Designing a minibinder against sporulation protein YabP

This site on sporulation protein YabP from Desulfitibacter poses a mixed chemical problem. Its strands present backbone hydrogen-bonding groups among polar and greasy side chains, while a nearby helix combines hydrophobic residues with lysine and arginine. A 91-residue helical minibinder has to meet both surfaces at once. All the structures and binding effects described here come from computation, with nothing measured.

Target sequence: MDHFKGHILEVKDRKIVKVTGVKHVISYDDKEIVLETSMGDLIIRGSDLNINSLNLEDGSLQVIGLAENLLYSEEAGARRKNFIKRILK

Starting binder: SEEEERTRRAIARLRALLARVRRVGRRGLAGEDVEEAKRRLREFRREVEREAARWKRIVEERGGATQLQTQLFALIDVLSYWIGSYLRLLN

Computed backbone of the complex, before any changes:
């Protein structure tokens, strides 16, 4: 059986968010988690967010809390550099 | 517990380190003492790498990460990313 090795975003009851294809945790607090994934940066916004499990060797991550927004940043090149600068400020 | 308190202290140290990384990185991005900022950031990176290796061994000997230790590894990854990003932006 072939295992899908790409990026998967699974949301259960808006309370459990499972993500694969994760390269890095860019930023993390209880209201916002920013992840670099194989398909772009993923921004998870919500309340009481916590990373419940994390394995960066296989690129898997599970967030618990109440998910309110899930969006992909389509920024590349110079625009992504500016996005990262804003996070770093 | 003693293990929990050690983990909390490590998290506190790493959060303080993140604040230092941010302060140094911002000065570098403003063009102030860029070479010194790079030197400090490389030192911080080595410190983060040592902490990552130490906690990896602890978790392996334990047989898995606690909830708090998962948060610690997430923080380590944030630190690694921020240091790398500042260094890339300063080059």
């Amino acid at each position: 059986m072939d295992h899908f090795k790409g990026h998967i975003l699974e949301v259960k009851d808006r309370k459990i968010v499972k993500v694969t294809g994760v390269k890095h945790v860019i930023s993390y607090d209880d209201k916002e988690i920013v992840l670099e994934t194989s398909m772009g940066d993923l921004i998870i916004r919500g309340s009481d967010l916590n990373i419940n499990s994390l394995n960066l060797e296989d690129g898997s991550l599970q967030v618990i809390g109440l998910a309110e927004n899930l969006l992909y940043s389509e920024e590349a090149g110079a625009r992504r550099k500016n996005f990262i600068k804003r996070i770093l400020k | 517990s003693e293990e929990e308190e050690r983990t909390r202290r490590a998290i506190a140290r790493l959060r303080a380190l993140l604040a230092r990384v941010r302060r140094v990185g911002r000065r570098g991005l403003a063009g102030e003492d860029v070479e010194e900022a790079k030197r400090r950031l490389r030192e911080f990176r080595r410190e983060v790498e040592r902490e990552a290796a130490r906690w990896k061994r602890i978790v392996e000997e334990r047989g898995g990460a606690t909830q708090l230790q998962t948060q610690l590894f997430a923080l380590i990854d944030v630190l690694s990313y921020w240091i790398g990003s500042y260094l890339r932006l300063l080059n």

Mutations are always in the binder, and each variant is built on and compared with the working design, meaning the best so far.

1. R22A and Q67V. R22 hydrogen-bonds to the backbone of target K89, while Q67 grazes target N50, I51 and N52. This variant's predicted affinity sinks far below the starting design's. The pose shifts, A22 meets target F83, and binder Y81 and W82 lose packing against the target helix. Losing the arginine's anchor may be responsible, though Q67V could contribute.

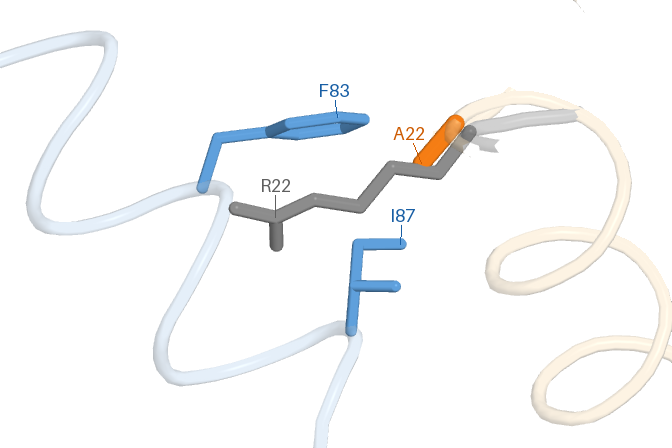
R22A near target F83 and I87, with the old binder overlaid on the new pose (old side chain gray, new orange, target residues blue). The close-ups each come from a single predicted structure, whose polar contacts are dashed; the text counts only contacts that most of the models share.

2. R22W, K56G, F73D and L89F. R22 holds target K89, K56 pairs with target E57, F73 brushes target L54, and L89 rests against target K81 and K85. The complex is predicted to be far looser. No reliable pose emerges, so contacts cannot explain the loss.

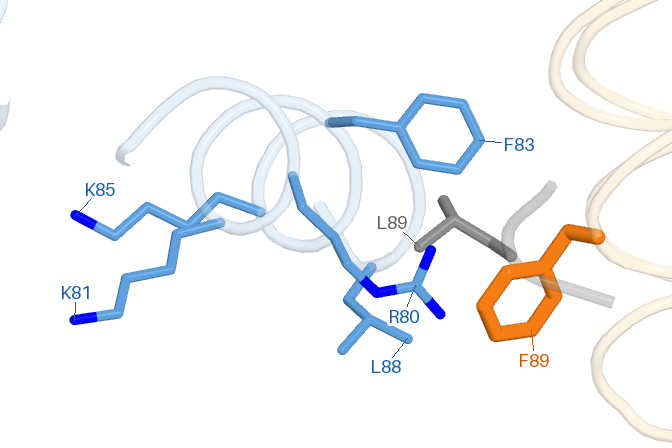
L89F near target R80, K81, F83, K85 and L88.

3. Q67N and L79A. Q67 only skims the target around N50, and L79 makes no lasting contact. With both in place, the binder is expected to bind better, and this becomes the working design. N67 hydrogen-bonds to target N50, and binder L75 gains packing against target Y28. The shorter amide may fit the strand better, although L79A could help indirectly.

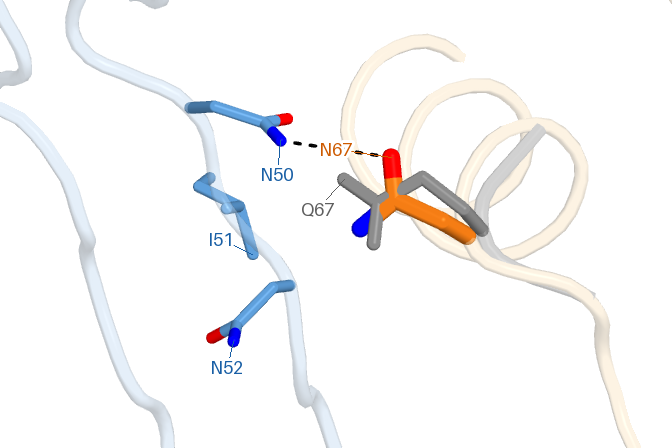
Q67N beside target N50, I51 and N52.

4. N67P, T70S, V78S and W82V. N67 bonds to target N50, T70 lies along target I51 to S53, V78 covers target V25 to S27, and W82 touches target L88 and bonds to the I26 backbone. Predicted affinity rises, and all four carry forward. P67 meets target N52, while S70 and V82 keep target S53 and L88, respectively. S78 hydrogen-bonds to the backbone of target V25 and I26, suggesting that smaller side chains let the helix settle against the strand.

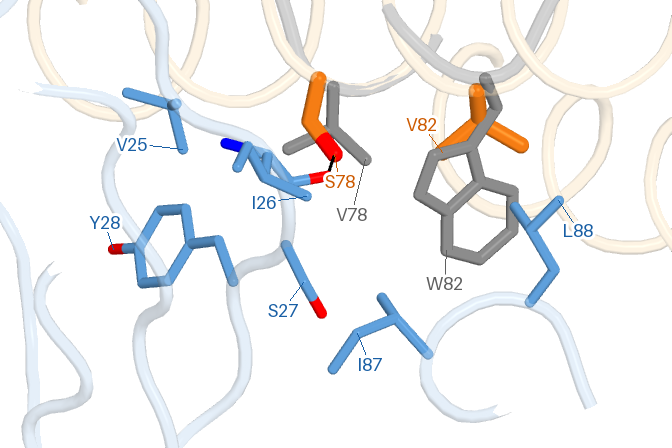
V78S and W82V near target V25 to Y28, I87 and L88.

5. A65S, Q71N, S85E and R88E. Q71 bonds to target N50 and S85 touches target L88, while A65 and R88 have no steady partner. The modelled complex is looser. N71 adds a bond to target Y28 and E85 forms a salt bridge with target R80, but binder Y81 loses its bond to that arginine, and binder R22 loses its bonds to the target backbone. Those losses may outweigh the gains.

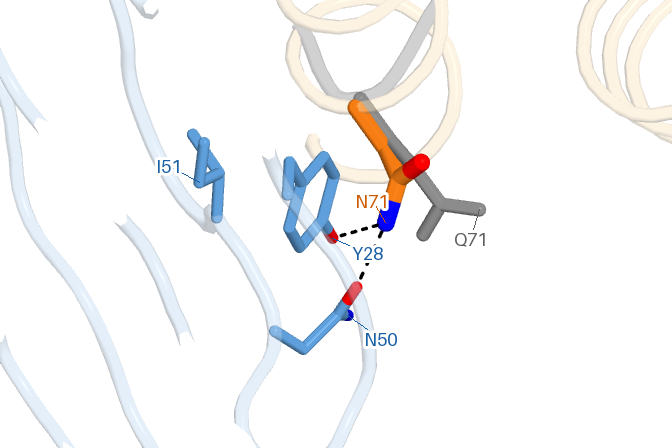
Q71N beside target Y28, N50 and I51.

6. Y81W and L89Y. Y81 lies against target H24 and I26 and bonds to E36 and R80, while L89 contacts target K81 and K85. The binder is expected to bind about equally well, so the working design stays. W81 gives up the hydrogen bonds but adds target I84, and Y89 spreads along the target helix. Extra packing plausibly offsets the lost polar contacts.

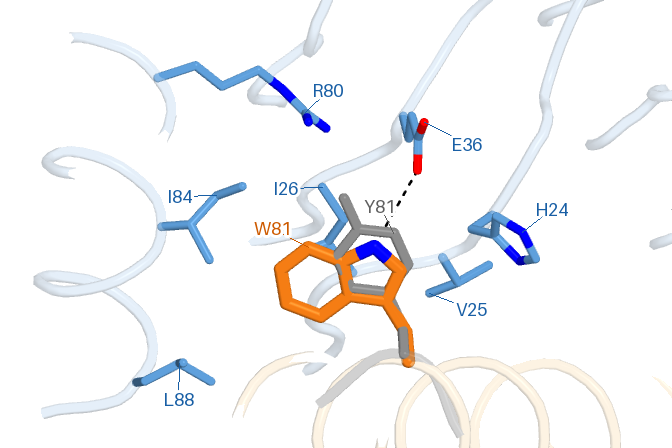
Y81W among target H24, I26, E36, R80 and I84.

7. S70F, Q71N, D77Q and L89R. S70 touches target S53, Q71 target N50, and L89 target K81 and K85, while D77 hydrogen-bonds to target H24 and the V25 backbone. Computed affinity drops sharply. F70 and N71 find new contacts, but Q77 makes neither of the aspartate's bonds, and R89 sits near target K85. Lost bonds and charge repulsion are both plausible causes.

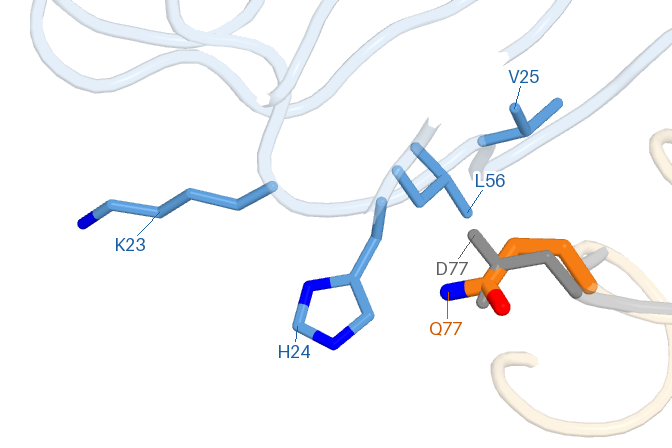
D77Q near target K23, H24, V25 and L56.

8. R22E, Q71Y, D77N and S85E. R22 bonds to the backbone of target I87 and L88, Q71 to target N50, and D77 to target H24 and V25, while S85 touches target L88. The complex is predicted to be much looser. The binder cannot be placed reliably, though disturbing several polar anchors together is a reasonable suspect.

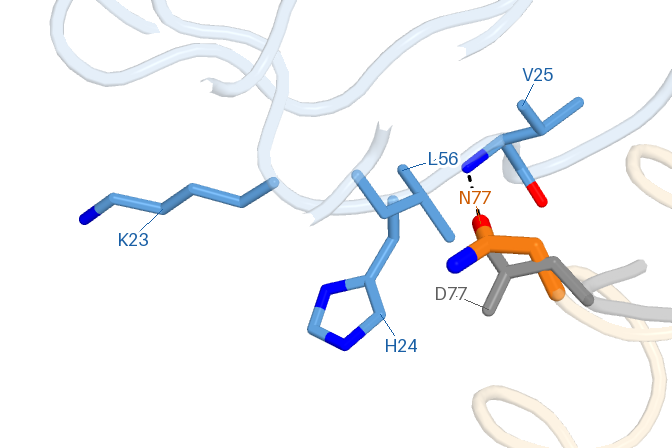
D77N near target K23, H24, V25 and L56.

9. D77Y and Y86I. D77 bonds to target H24 and V25, and Y86 to the backbone of target L88. With these mutations, the binder is expected to bind worse. Y77 leans on target L54 and L56, and I86 keeps only the packing against target L88. Hydrophobic contact apparently fails to repay the hydrogen bonds lost at the strand.

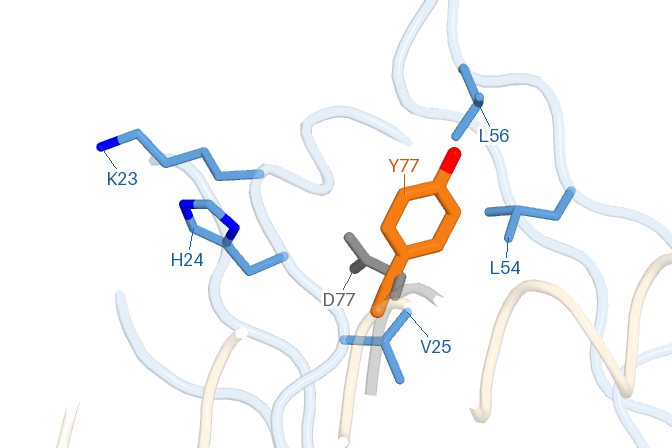
D77Y among target H24, V25, L54 and L56.

10. R22D, D77Q, Y86E and L89Q. R22, Y86 and L89 all contact the target helix, while D77 holds target H24 and V25. Predicted affinity falls far below the working design's. There is no trustworthy pose, but new acids may be poor partners for the leucine and backbone carbonyls at that helix's end.

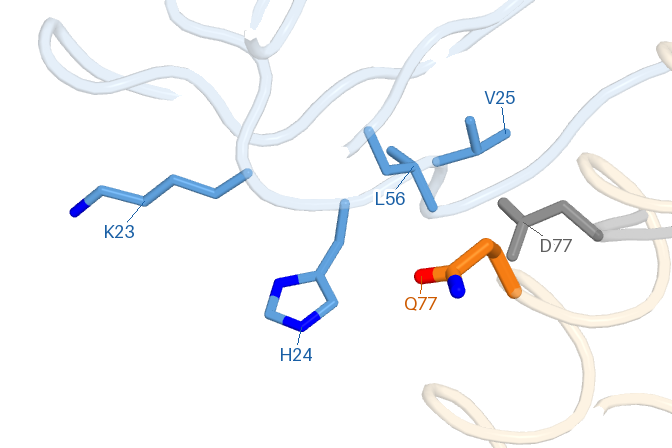
D77Q beside target K23, H24, V25 and L56.

11. A74V and D77S. A74 sits against target Y28 and I51, and D77 engages target H24, V25 and L56. The modelled complex is far looser. V74 adds target V25 and S77 keeps only that valine, while binder S78 loses its bond to target I26. Extra bulk at 74 may lift the helix, and serine may be too short to reach target H24.

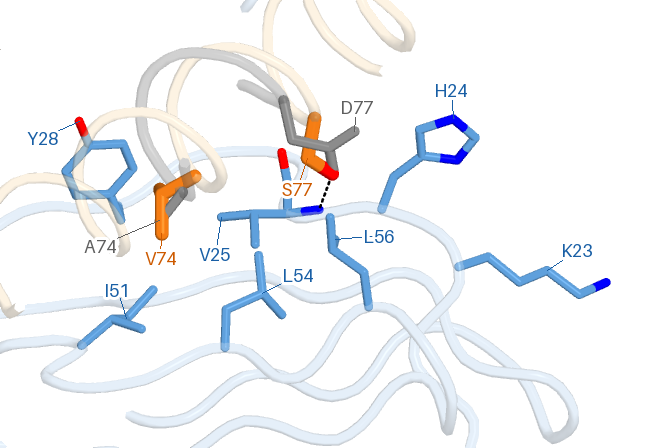
A74V and D77S near target H24, V25, Y28, I51 and L56.

12. S78T and Y81R. S78 bonds to the backbone of target V25 and I26, and Y81 contacts target H24, I26, E36 and R80. The binder is expected to bind much more weakly. Its placement is uncertain, so crowding by the threonine methyl and repulsion from target R80 are only guesses.

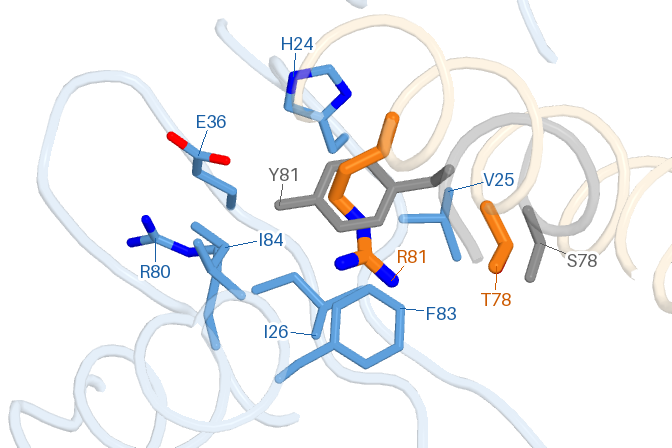
S78T and Y81R near target V25, I26, E36 and R80.

13. R15E, L75Q, D77E and S85D. R15 grazes target Y28, L75 rests on that ring, D77 bonds to target H24 and V25, and S85 touches target L88. Computed affinity sinks steeply. No dependable structure results, leaving the cause unresolved.

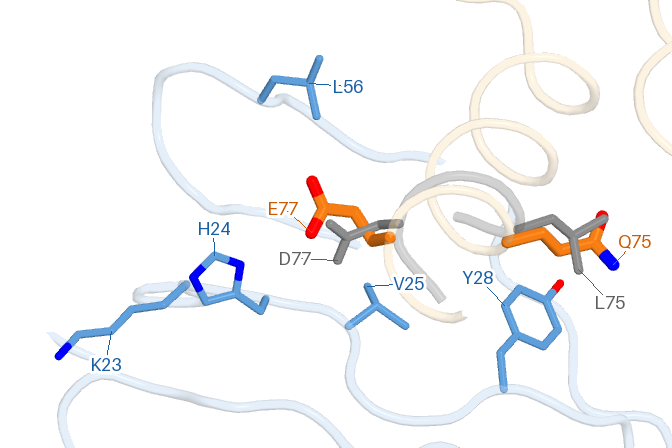
D77E and L75Q near target H24, V25, Y28 and L56.

14. Y86V and R88K. Y86 lies against target L88 and bonds to its backbone, while R88 has no steady contact. The complex is predicted to be tighter, and both mutations join the working design. V86 still touches target L88, binder R26 takes up the backbone bond, and binder Q71 gains a bond to target Y28. Removing the ring may make room for R26, though neither mutation is tested alone.

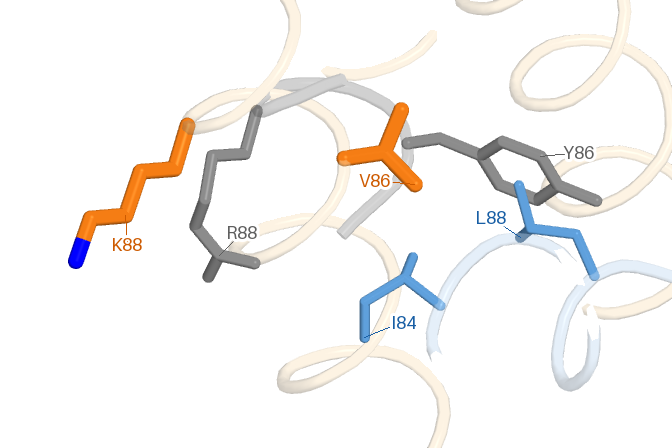
Y86V and R88K with target I84 and L88.

15. R22H and A74G. R22 bonds to the backbone of target I87 and touches L88, while A74 nestles against target V25 and Y28. With this pair, the binder is expected to bind far worse. H22 keeps only the packing, G74 hardly reaches the target, and binder Q71 loses its hydrogen bonds. Histidine is probably too short, and glycine may leave a gap or loosen the helix.

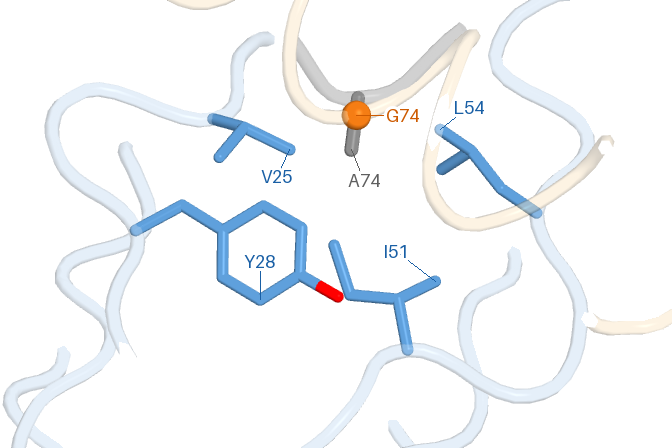
A74G among target V25, Y28, I51 and L54.

16. R22W, Q71V, V82Y and V86Y. R22 holds target I87 and L88, Q71 bonds to target Y28 and N50, V82 makes only glancing contact, and V86 touches target L88. Predicted affinity falls a long way. The binder adopts a different pose, with W22 on target I26 and both tyrosines on target F83. The rings probably overfill the earlier interface, and V71 cannot replace the amide's bonds.

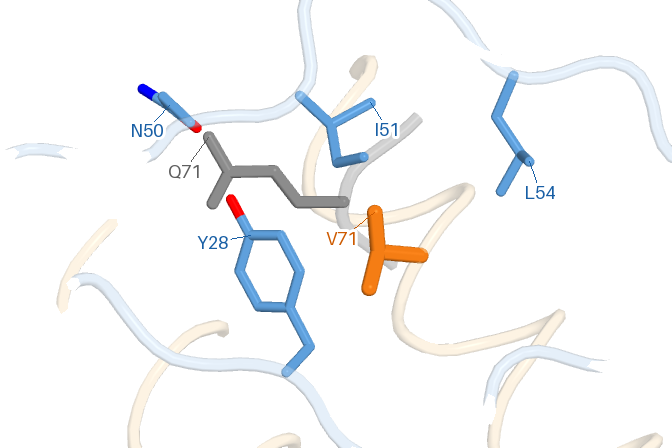
Q71V beside target Y28, N50, I51 and L54.

17. R22Y, P67S, A74M and Y81Q. R22 contacts target I87 and L88, P67 target N52, A74 target V25 and Y28, and Y81 target H24, I26 and R80. The computed complex is much looser. No clear binding mode appears, so crowding at 74 and loss of the ring at 81 remain conjectures.

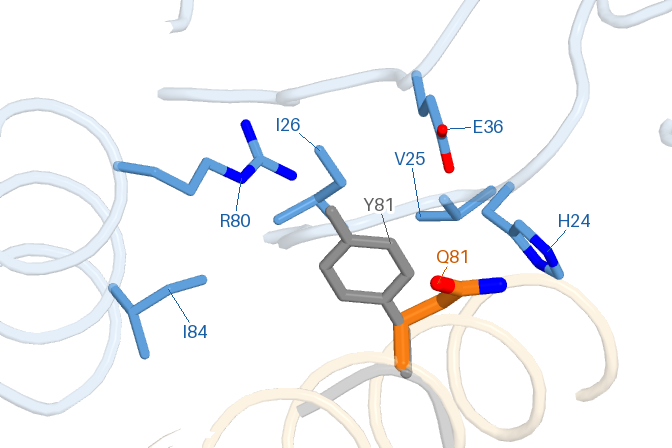
Y81Q near target H24, I26 and R80, with the variant overlaid on the earlier design's pose.

18. A79L, V82W, K88R and L89M. A79 and K88 lack steady contacts, V82 skims target I26, I87 and L88, and L89 rests on target K81 and I84. The binder is expected to bind far worse. W82 bonds to the target I26 backbone and presses against R79, R80 and F83, while M89 keeps target I84. Binder R26 and S78 lose hydrogen bonds to the target backbone, suggesting that tryptophan no longer fits this interface.

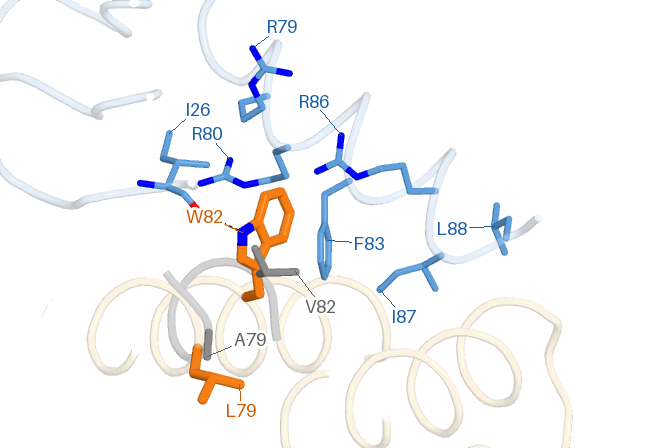
V82W and A79L with target I26, R79, R80 and F83.

The best design is variant 14, which carries Q67P, T70S, V78S, L79A, W82V, Y86V and R88K and is predicted to bind far better than the start.

Final binder: SEEEERTRRAIARLRALLARVRRVGRRGLAGEDVEEAKRRLREFRREVEREAARWKRIVEERGGATPLQSQLFALIDSASYVIGSVLKLLN

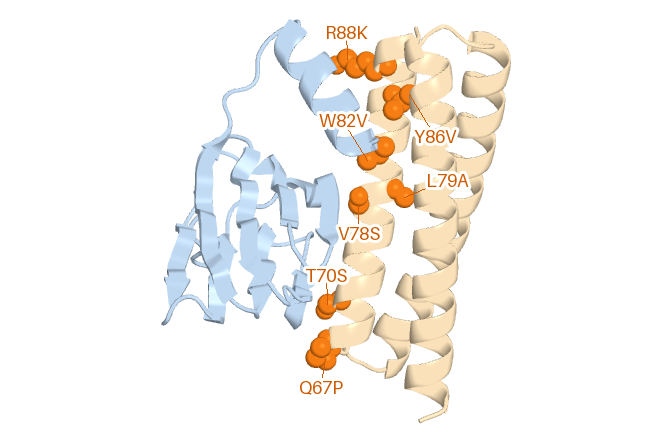
The final complex, with the target pale blue, the binder pale orange and side chains that differ from the start as orange spheres.

Because mutations always come in groups here, preferences at single positions are inferences. Along the target strands, the predictions favor well-fitted polar groups: binder D77 for target H24 and the V25 backbone, binder S78 for the V25 and I26 backbone, and binder Q71 for target Y28 and N50. Binder P67, S70, A74 and L75 supply close packing, and an aromatic ring at 81 covers target H24 and I26.

At the target helix, they favor arginines at binder 22 and 26 to reach the backbone, compact valines at 82 and 86, and a hydrophobic side chain at 89. They disfavor replacing binder R22 or D77, changing the size of A74, restoring bulk at 82, and putting acids at 85 or 86, even though the target helix is positively charged.